# Mutational analysis of a nanobody designed against a peptidoglycan binding-like domain

The target is a peptidoglycan binding-like domain-containing protein from Candidatus Nealsonbacteria bacterium.

Target sequence: MTIEELKVKIAEISAFIAQLKAQIAQLLEKEVTEEIPANYRFTINLEYGQTNDDVRYLQIFLKAQGQEIYPEGIVSGWFGPLTKKAVIHFQEKYAQDILVPWELTAGTGFVGQTTRDKINEILGN

Starting nanobody, numbered sequentially along the chain: QVQLQESGGGLVQAGGSLRLSCAASGSTFSDYTMGWYRQAPGKLRELVAAINSAGFAEYADSVKGRFTISRDNAKNTVYLQMNSLKAEDTAVYYCNAERTTSRTTEDYWGQGTQVTVSS

Folding the sequences together gives this model.
């Protein structure tokens, strides 16, 4: 293999490496993107202390509901005190659908069936 | 049972710093979400900062960038470093330990320590 053939091969490999680096950067950007996956539905209970992707999606949803619901807007994946407060605000905003069926007047901070049903309805899926 | 004792409060000038400590006694300190709350006269108790067992922390917007929560599980102690203090930070600061299991929520509070920020 000549020096010129080696230079051409190095250029080809370098271009391929650049393409792979761009794909890695794109995947990393997606990983930090604040989006709920298309057609995602809330199907399990969520509560204080949990850390998982379902909680991350809950936080994205609550942030989208506005400042009166989740002014802090933290998307961490941890159901902490601020997420609990935001769930309570959401439940009280939609008390007729979420709380009244359970004969409750105050938000609980527990993302149960009626809370999930309302979230999924708002998401339109 | 968990018992919590706060310390490090006091009088400080605006712009100053304080470090609060909360010593916990009892089993399994590492399993709890630890938090600092505060209550000024005539106001509701509000979250200042919380830190979970994995070290994730949350802060009230009013203290972000000025306060830092940390925990030392070996010493069963949680800390609140308060920098750039303002008059509106004047309150009684309470340490909290909370753990939720599938069957129960455990919630413990300290007696509080006074922080007073003067101009």
């Amino acid at each position: 293999m000549t020096i010129e053939e080696l230079k051409v091969k190095i250029a080809e490999i370098s271009a391929f490496i650049a393409q792979l680096k761009a794909q890695i950067a794109q995947l990393l950007e997606k990983e930090v993107t604040e989006e709920i996956p298309a057609n995602y539905r809330f199907t399990i209970n969520l509560e204080y202390g949990q850390t998982n992707d379902d909680v991350r999606y809950l936080q994205i949803f609550l942030k989208a509901q506005g400042q009166e619901i989740y002014p802090e807007g933290i998307v961490s994946g941890w159901f902490g005190p601020l997420t609990k407060k935001a769930v309570i605000h959401f439940q009280e905003k939609y008390a007729q659908d979420i709380l009244v069926p359970w004969e409750l007047t105050a938000g609980t901070g527990f993302v149960g069936q009626t809370t999930r049903d309302k979230i999924n309805e708002i998401l339109g899926n | 049972q968990v018992q919590l004792q706060e310390s490090g409060g006091g009088l400080v000038q605006a712009g100053g710093s304080l470090r609060l400590s909360c010593a916990a006694s009892g089993s399994t300190f590492s399993d709890y979400t630890m938090g600092w709350y505060r209550q000024a006269p005539g106001k509701l108790r509000e979250l200042v900062a919380a830190i979970n067992s994995a070290g994730f922390a949350e802060y009230a917007d009013s203290v972000k960038g000025r306060f830092t929560i940390s925990r030392d599980n070996a010493k069963n102690t949680v800390y609140l470093q308060m920098n750039s203090l303002k008059a509106e930070d004047t309150a009684v600061y309470y340490c909290n330990a909370e753990r939720t299991t599938s069957r129960t929520t455990e919630d413990y509070w300290g007696q509080g320590t006074q922080v007073t920020v003067s101009s």

All structures and binding outcomes are computed predictions, not measurements.

## Trial 1

The binder receives valine in place of both Thr33 (CDR1) and Asn52 (CDR2), which rest against target Trp78. The predicted outcome for engagement is a loss, and the starting design remains the current lead. No reliable pose emerges. Polar groups may be needed beside the indole ring, but the two effects cannot be separated.

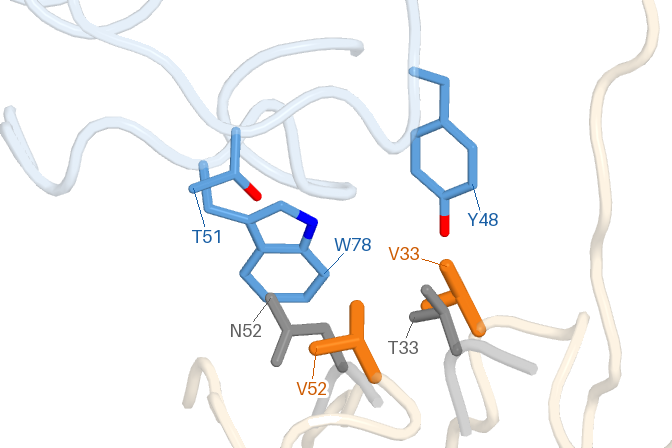
Valine in place of Thr33 and Asn52, with old side chains gray, new ones orange, and target Tyr48, Thr51 and Trp78 blue. The close-ups each come from a single predicted structure, whose polar contacts are dashed; the text follows the consensus of the predictions, so the two can differ.

## Trial 2

Aspartate goes in place of binder Glu58 (CDR2), which contacts target Trp78, Gly80 and Leu82 and hydrogen-bonds to the Leu82 backbone. In this variant, predicted recognition improves, making it the current lead. Asp58 keeps all but the Gly80 contact, while binder Phe56 gains contact with target Thr51 and binder Glu98 hydrogen-bonds to target Tyr48. The shorter side chain may let the surfaces settle closer.

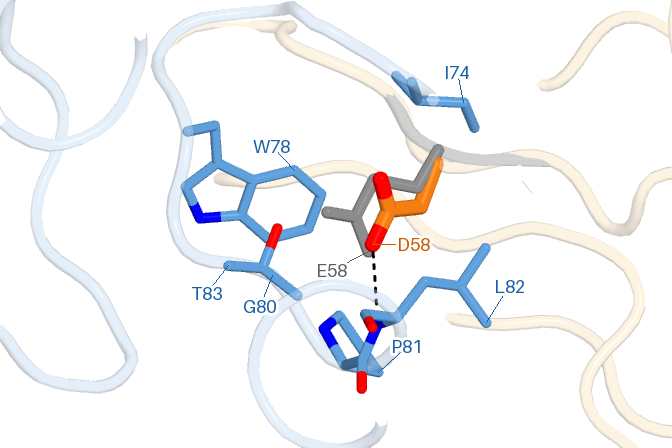
Aspartate in place of Glu58, near target Trp78, Gly80 and Leu82.

## Trial 3

The binder takes aspartate in place of Asn52, beside target Trp78, and glutamate in place of Asp58, which contacts Trp78 and Leu82. Bearing both, it is predicted to bind far less strongly than the current lead. It cannot be placed with confidence, perhaps owing to the new charge, the longer acid, or both.

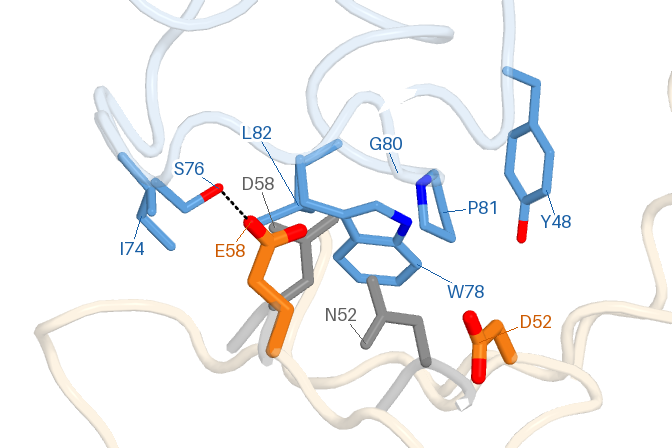
Aspartate at 52 and glutamate at 58, near target Trp78 and Leu82.

## Trial 4

Leucine goes in place of binder Asp58, the partner of the target Leu82 backbone, and of Tyr59, which grazes target Gln23, Glu72, Ile74 and Leu82. The computed outcome is a large loss, and neither mutation is kept. No dependable pose results. Leucine cannot replace the aspartate's hydrogen bond, a plausible cause, though position 59 may contribute.

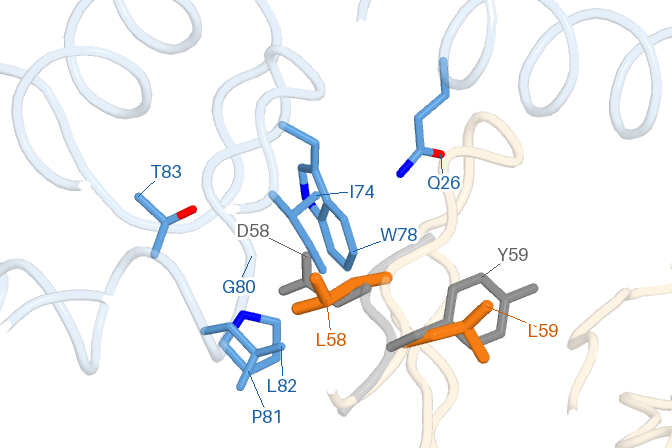
Leucine in place of Asp58 and Tyr59, overlaid on the earlier pose near target Ile74 and Leu82.

## Trial 5

Serine goes in place of binder Thr33, which lies against target Trp78. Modelled recognition is poorer than in the current lead. Ser33 only brushes target Tyr48 and Trp78, although binder Ala57 gains contact with target Gln23. Threonine's methyl group probably supplies useful packing against the indole.

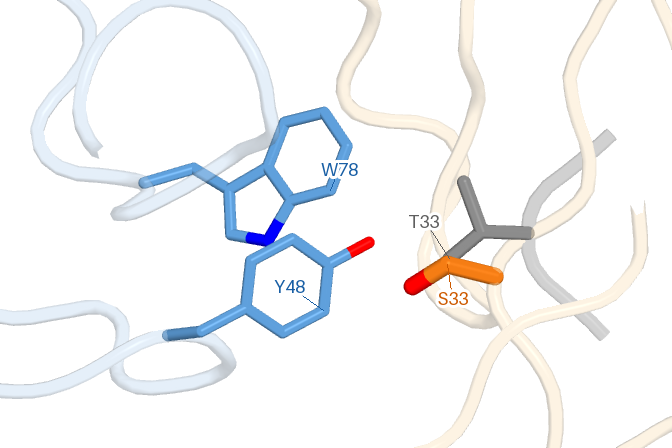
Serine in place of Thr33, beside target Tyr48 and Trp78.

## Trial 6

CDR3 receives aspartate in place of Glu98, which contacts and hydrogen-bonds to target Tyr48, and leucine in place of Thr105, which has no stable contact. With both, the binder is predicted to bind more strongly and becomes the current lead. Asp98 preserves the Tyr48 interactions, and Leu105 finds no steady partner. Target Glu12 gains a salt bridge with binder Lys75 but also nears the like-charged binder Asp72. A small shift in pose may be responsible, with neither mutation isolated.

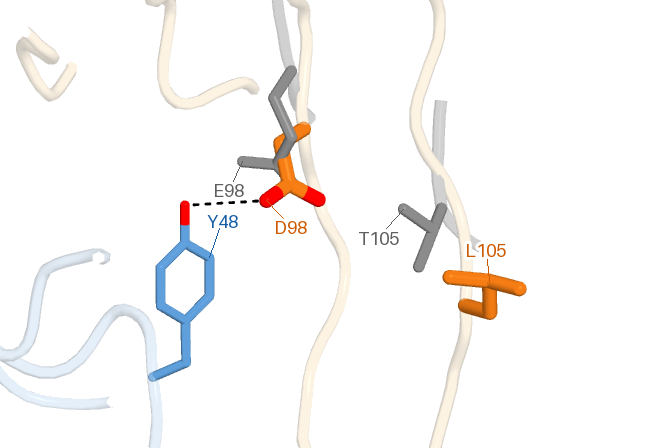
Aspartate at 98 and leucine at 105, with target Tyr48.

## Trial 7

Leucine alone goes in place of binder Asp58, which contacts target Trp78 and bonds to the Leu82 backbone. The expected outcome for engagement is a large loss, so aspartate stays. No convincing pose is found, suggesting that a hydrophobic group of similar size cannot stand in for the hydrogen-bonding carboxylate.

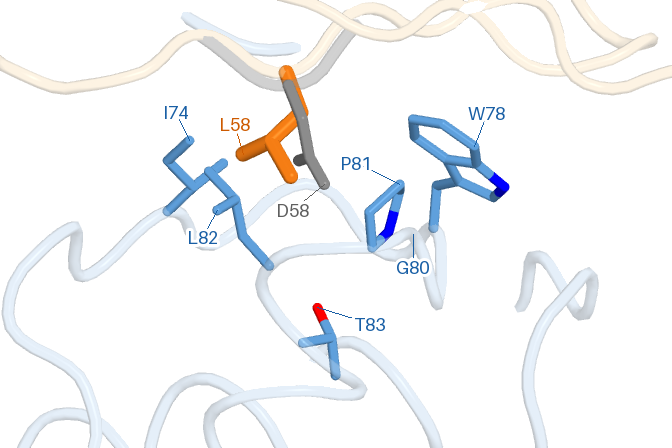
Leucine in place of Asp58, overlaid on the earlier pose near target Trp78 and Leu82.

## Trial 8

The binder takes threonine in place of Ala57 and arginine in place of Ser102. Ala57 touches target Gln23 and bonds through its backbone to Gln26; Ser102 hydrogen-bonds to target Glu47 and touches Phe110. Predicted recognition about equals that of the current lead, which is retained. Arg102 forms a salt bridge with Glu47, while Thr57 only skims target Ile74 and Trp78. Binder Phe56, Ile69 and Arg71 lose contacts with target Gln26, Gln23 and Gln19, possibly offsetting the new bridge.

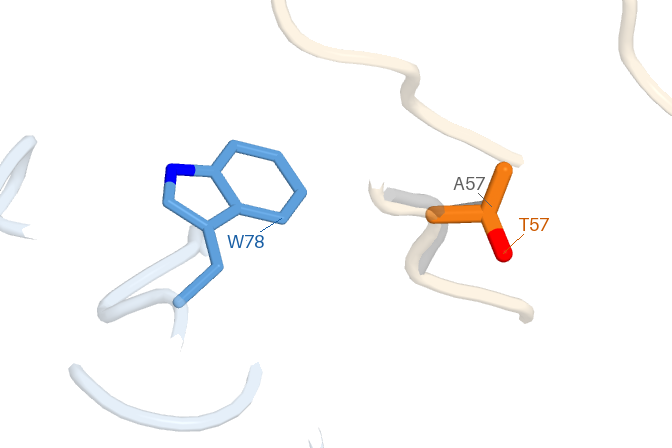
Threonine in place of Ala57, near target Trp78.

## Trial 9

Glutamate alone returns in place of binder Asp58, which sits against target Trp78 and Leu82. Bearing this mutation, the binder is predicted to bind far less strongly than the current lead. Glu58 keeps the backbone hydrogen bond and adds contact with target Gly80, but binder Asp98 loses its hydrogen bond to target Tyr48. As trial 2 suggests, one extra methylene may disturb the fit elsewhere.

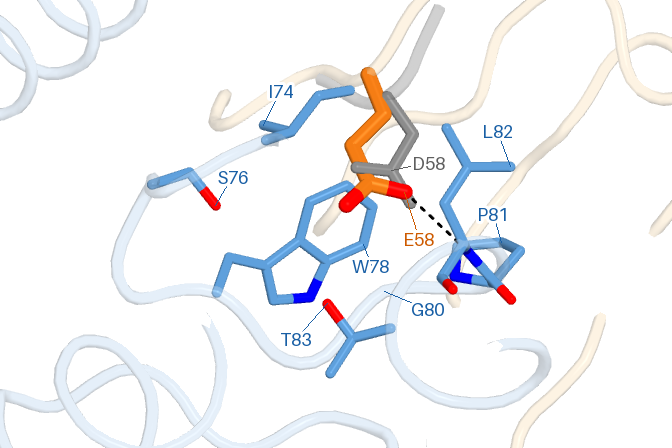
Glutamate in place of Asp58, near target Trp78, Gly80 and Leu82.

## Trial 10

CDR2 receives glycine in place of Ser53, which lacks stable contacts, and threonine in place of Ala57, which meets target Gln23 and Gln26. The predicted outcome is an improvement, and both enter the current lead. Gly53 has no steady partner and Thr57 merely grazes target Trp78, so local contacts do not explain the gain. Binder Lys64 no longer lies near target Lys30 in this model, which may ease repulsion.

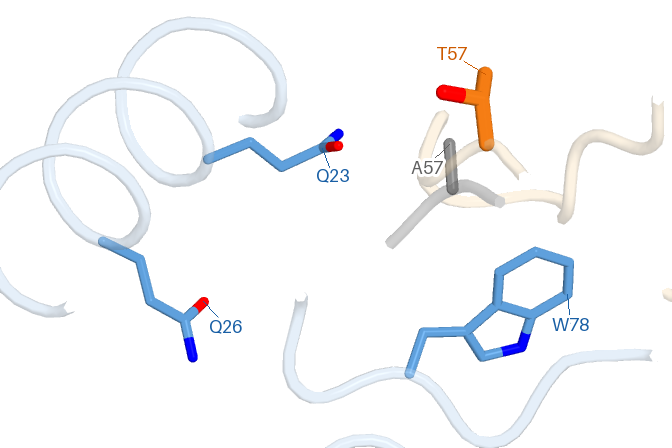
Threonine in place of Ala57, with target Gln23, Gln26 and Trp78.

## Trial 11

The binder takes leucine in place of Phe56, which lies on target Thr51 and Trp78, and tyrosine in place of Asp98, the partner of target Tyr48. Computed recognition is far poorer than in the current lead. Without a trustworthy pose, lost aromatic packing and crowding at Tyr48 both remain possible causes.

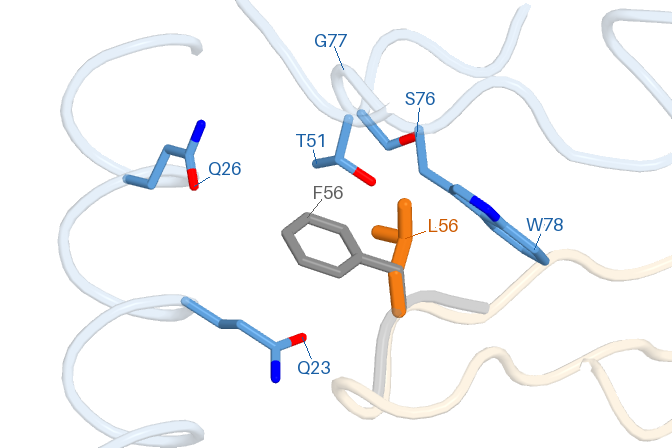
Leucine in place of Phe56, overlaid on the earlier pose near target Thr51 and Trp78.

## Trial 12

Phenylalanine goes in place of binder Asn52 and methionine in place of Phe56, both neighbours of target Trp78. So altered, the binder is expected to bind far less strongly than the current lead. Its placement is uncertain; a ring may be too bulky at 52, and flexible methionine may pack poorly at 56.

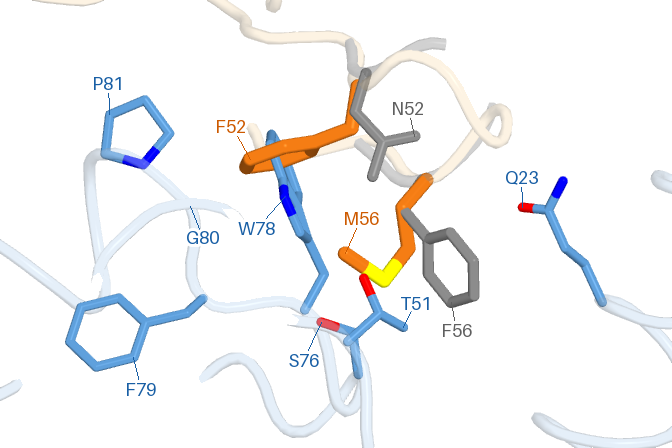
Phenylalanine at 52 and methionine at 56, overlaid on the earlier pose near target Thr51 and Trp78.

## Trial 13

The binder receives valine in place of Ala50, which touches target Pro81, and alanine in place of Asn52, beside target Trp78. The modelled outcome is a large loss, and both are discarded. No clear pose forms. Valine may crowd the proline, while alanine may leave a gap beside the indole.

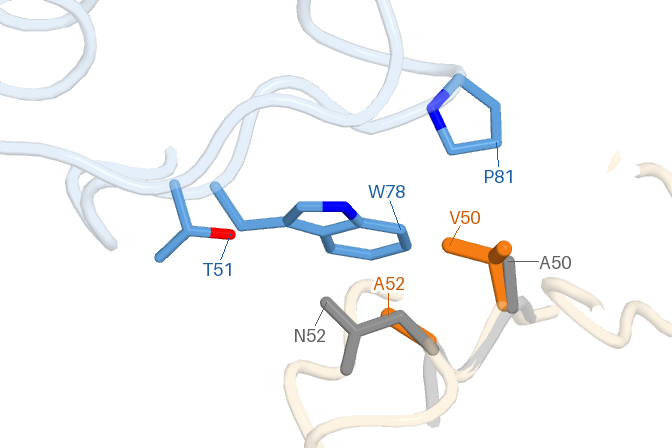
Valine at 50 and alanine at 52, overlaid on the earlier pose near target Trp78 and Pro81.

## Trial 14

Tyrosine goes in place of binder Asn52, next to target Trp78, and threonine in place of binder Ser102, which hydrogen-bonds to target Glu47. Predicted recognition is far poorer than in the current lead. Like every variant replacing Asn52, this one lacks a reliable pose. Its small neutral amide may suit the site, although it is never changed alone.

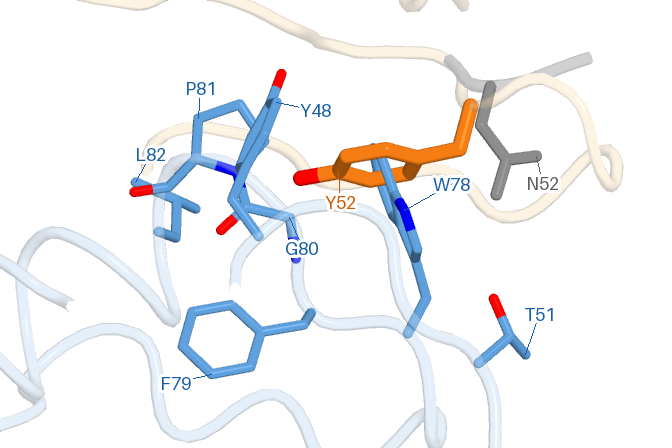
Tyrosine in place of Asn52, overlaid on the earlier pose near target Tyr48 and Trp78.

## Trial 15

The binder takes leucine in place of Thr57, which brushes target Trp78, and valine in place of Asp58, which bonds to the target Leu82 backbone. Bearing both, it is predicted to bind far less strongly than the current lead. The pose is unresolved. Loss of the carboxylate could suffice, as in trial 7.

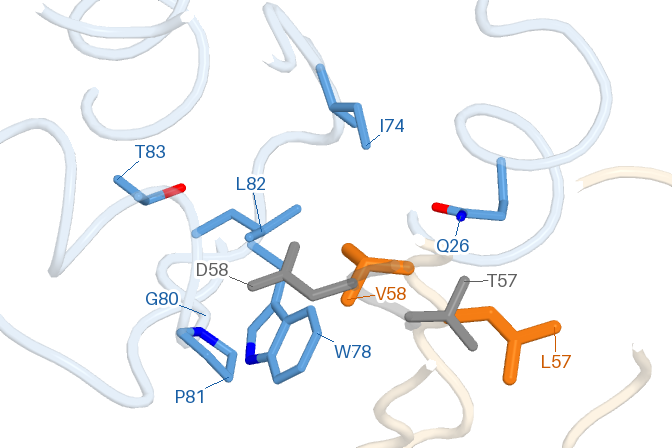
Leucine at 57 and valine at 58, near target Gln26, Trp78 and Leu82.

## Trial 16

Phenylalanine goes in place of binder Tyr59, which lightly touches target Glu72, Ile74 and Leu82, and valine in place of binder Thr101, which grazes target Glu47. The predicted outcome is an improvement, and both are kept. Phe59 retains the same light contacts, and Val101 has no steady partner. Each mutation removes a hydroxyl, but the contacts do not explain the gain.

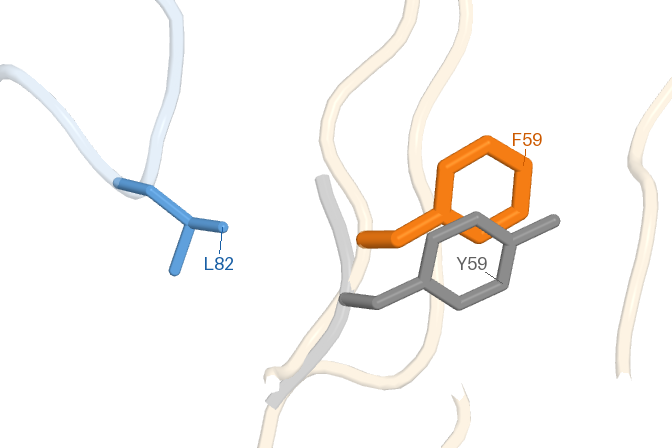
Phenylalanine in place of Tyr59, near target Leu82.

## What the predictions favor

The trial 16 design is the best overall, with predicted binding far better than at the start. It carries Gly53, Thr57, Asp58, Phe59, Asp98, Val101 and Leu105.

Final sequence: QVQLQESGGGLVQAGGSLRLSCAASGSTFSDYTMGWYRQAPGKLRELVAAINGAGFTDFADSVKGRFTISRDNAKNTVYLQMNSLKAEDTAVYYCNADRTVSRTLEDYWGQGTQVTVSS

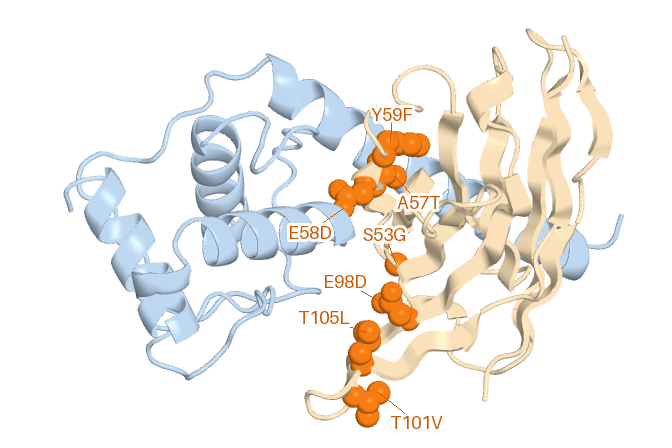
The final complex, with the target pale blue, the binder pale orange and mutated side chains as orange spheres.

The predictions favor a binder that surrounds target Trp78 with threonine at 33, asparagine at 52 and an aromatic ring at 56, while binder Leu47 and a small Ala50 cover target Pro81. The clearest preference is aspartate at 58, a short acceptor for the target Leu82 backbone. Binder Asp98 hydrogen-bonds to target Tyr48, which binder Leu105 also contacts in the final model. There, binder Thr57 and Arg71 hydrogen-bond to target Gln26 and Gln19, respectively, and binder Lys64 again lies near target Lys30, so separating those charges appears unnecessary.

The predictions disfavor a longer or hydrophobic side chain at 58 and serine at 33. On the less direct evidence of paired mutations, they also disfavor replacing Asn52, removing the ring at 56, and adding bulk at 50 or 98.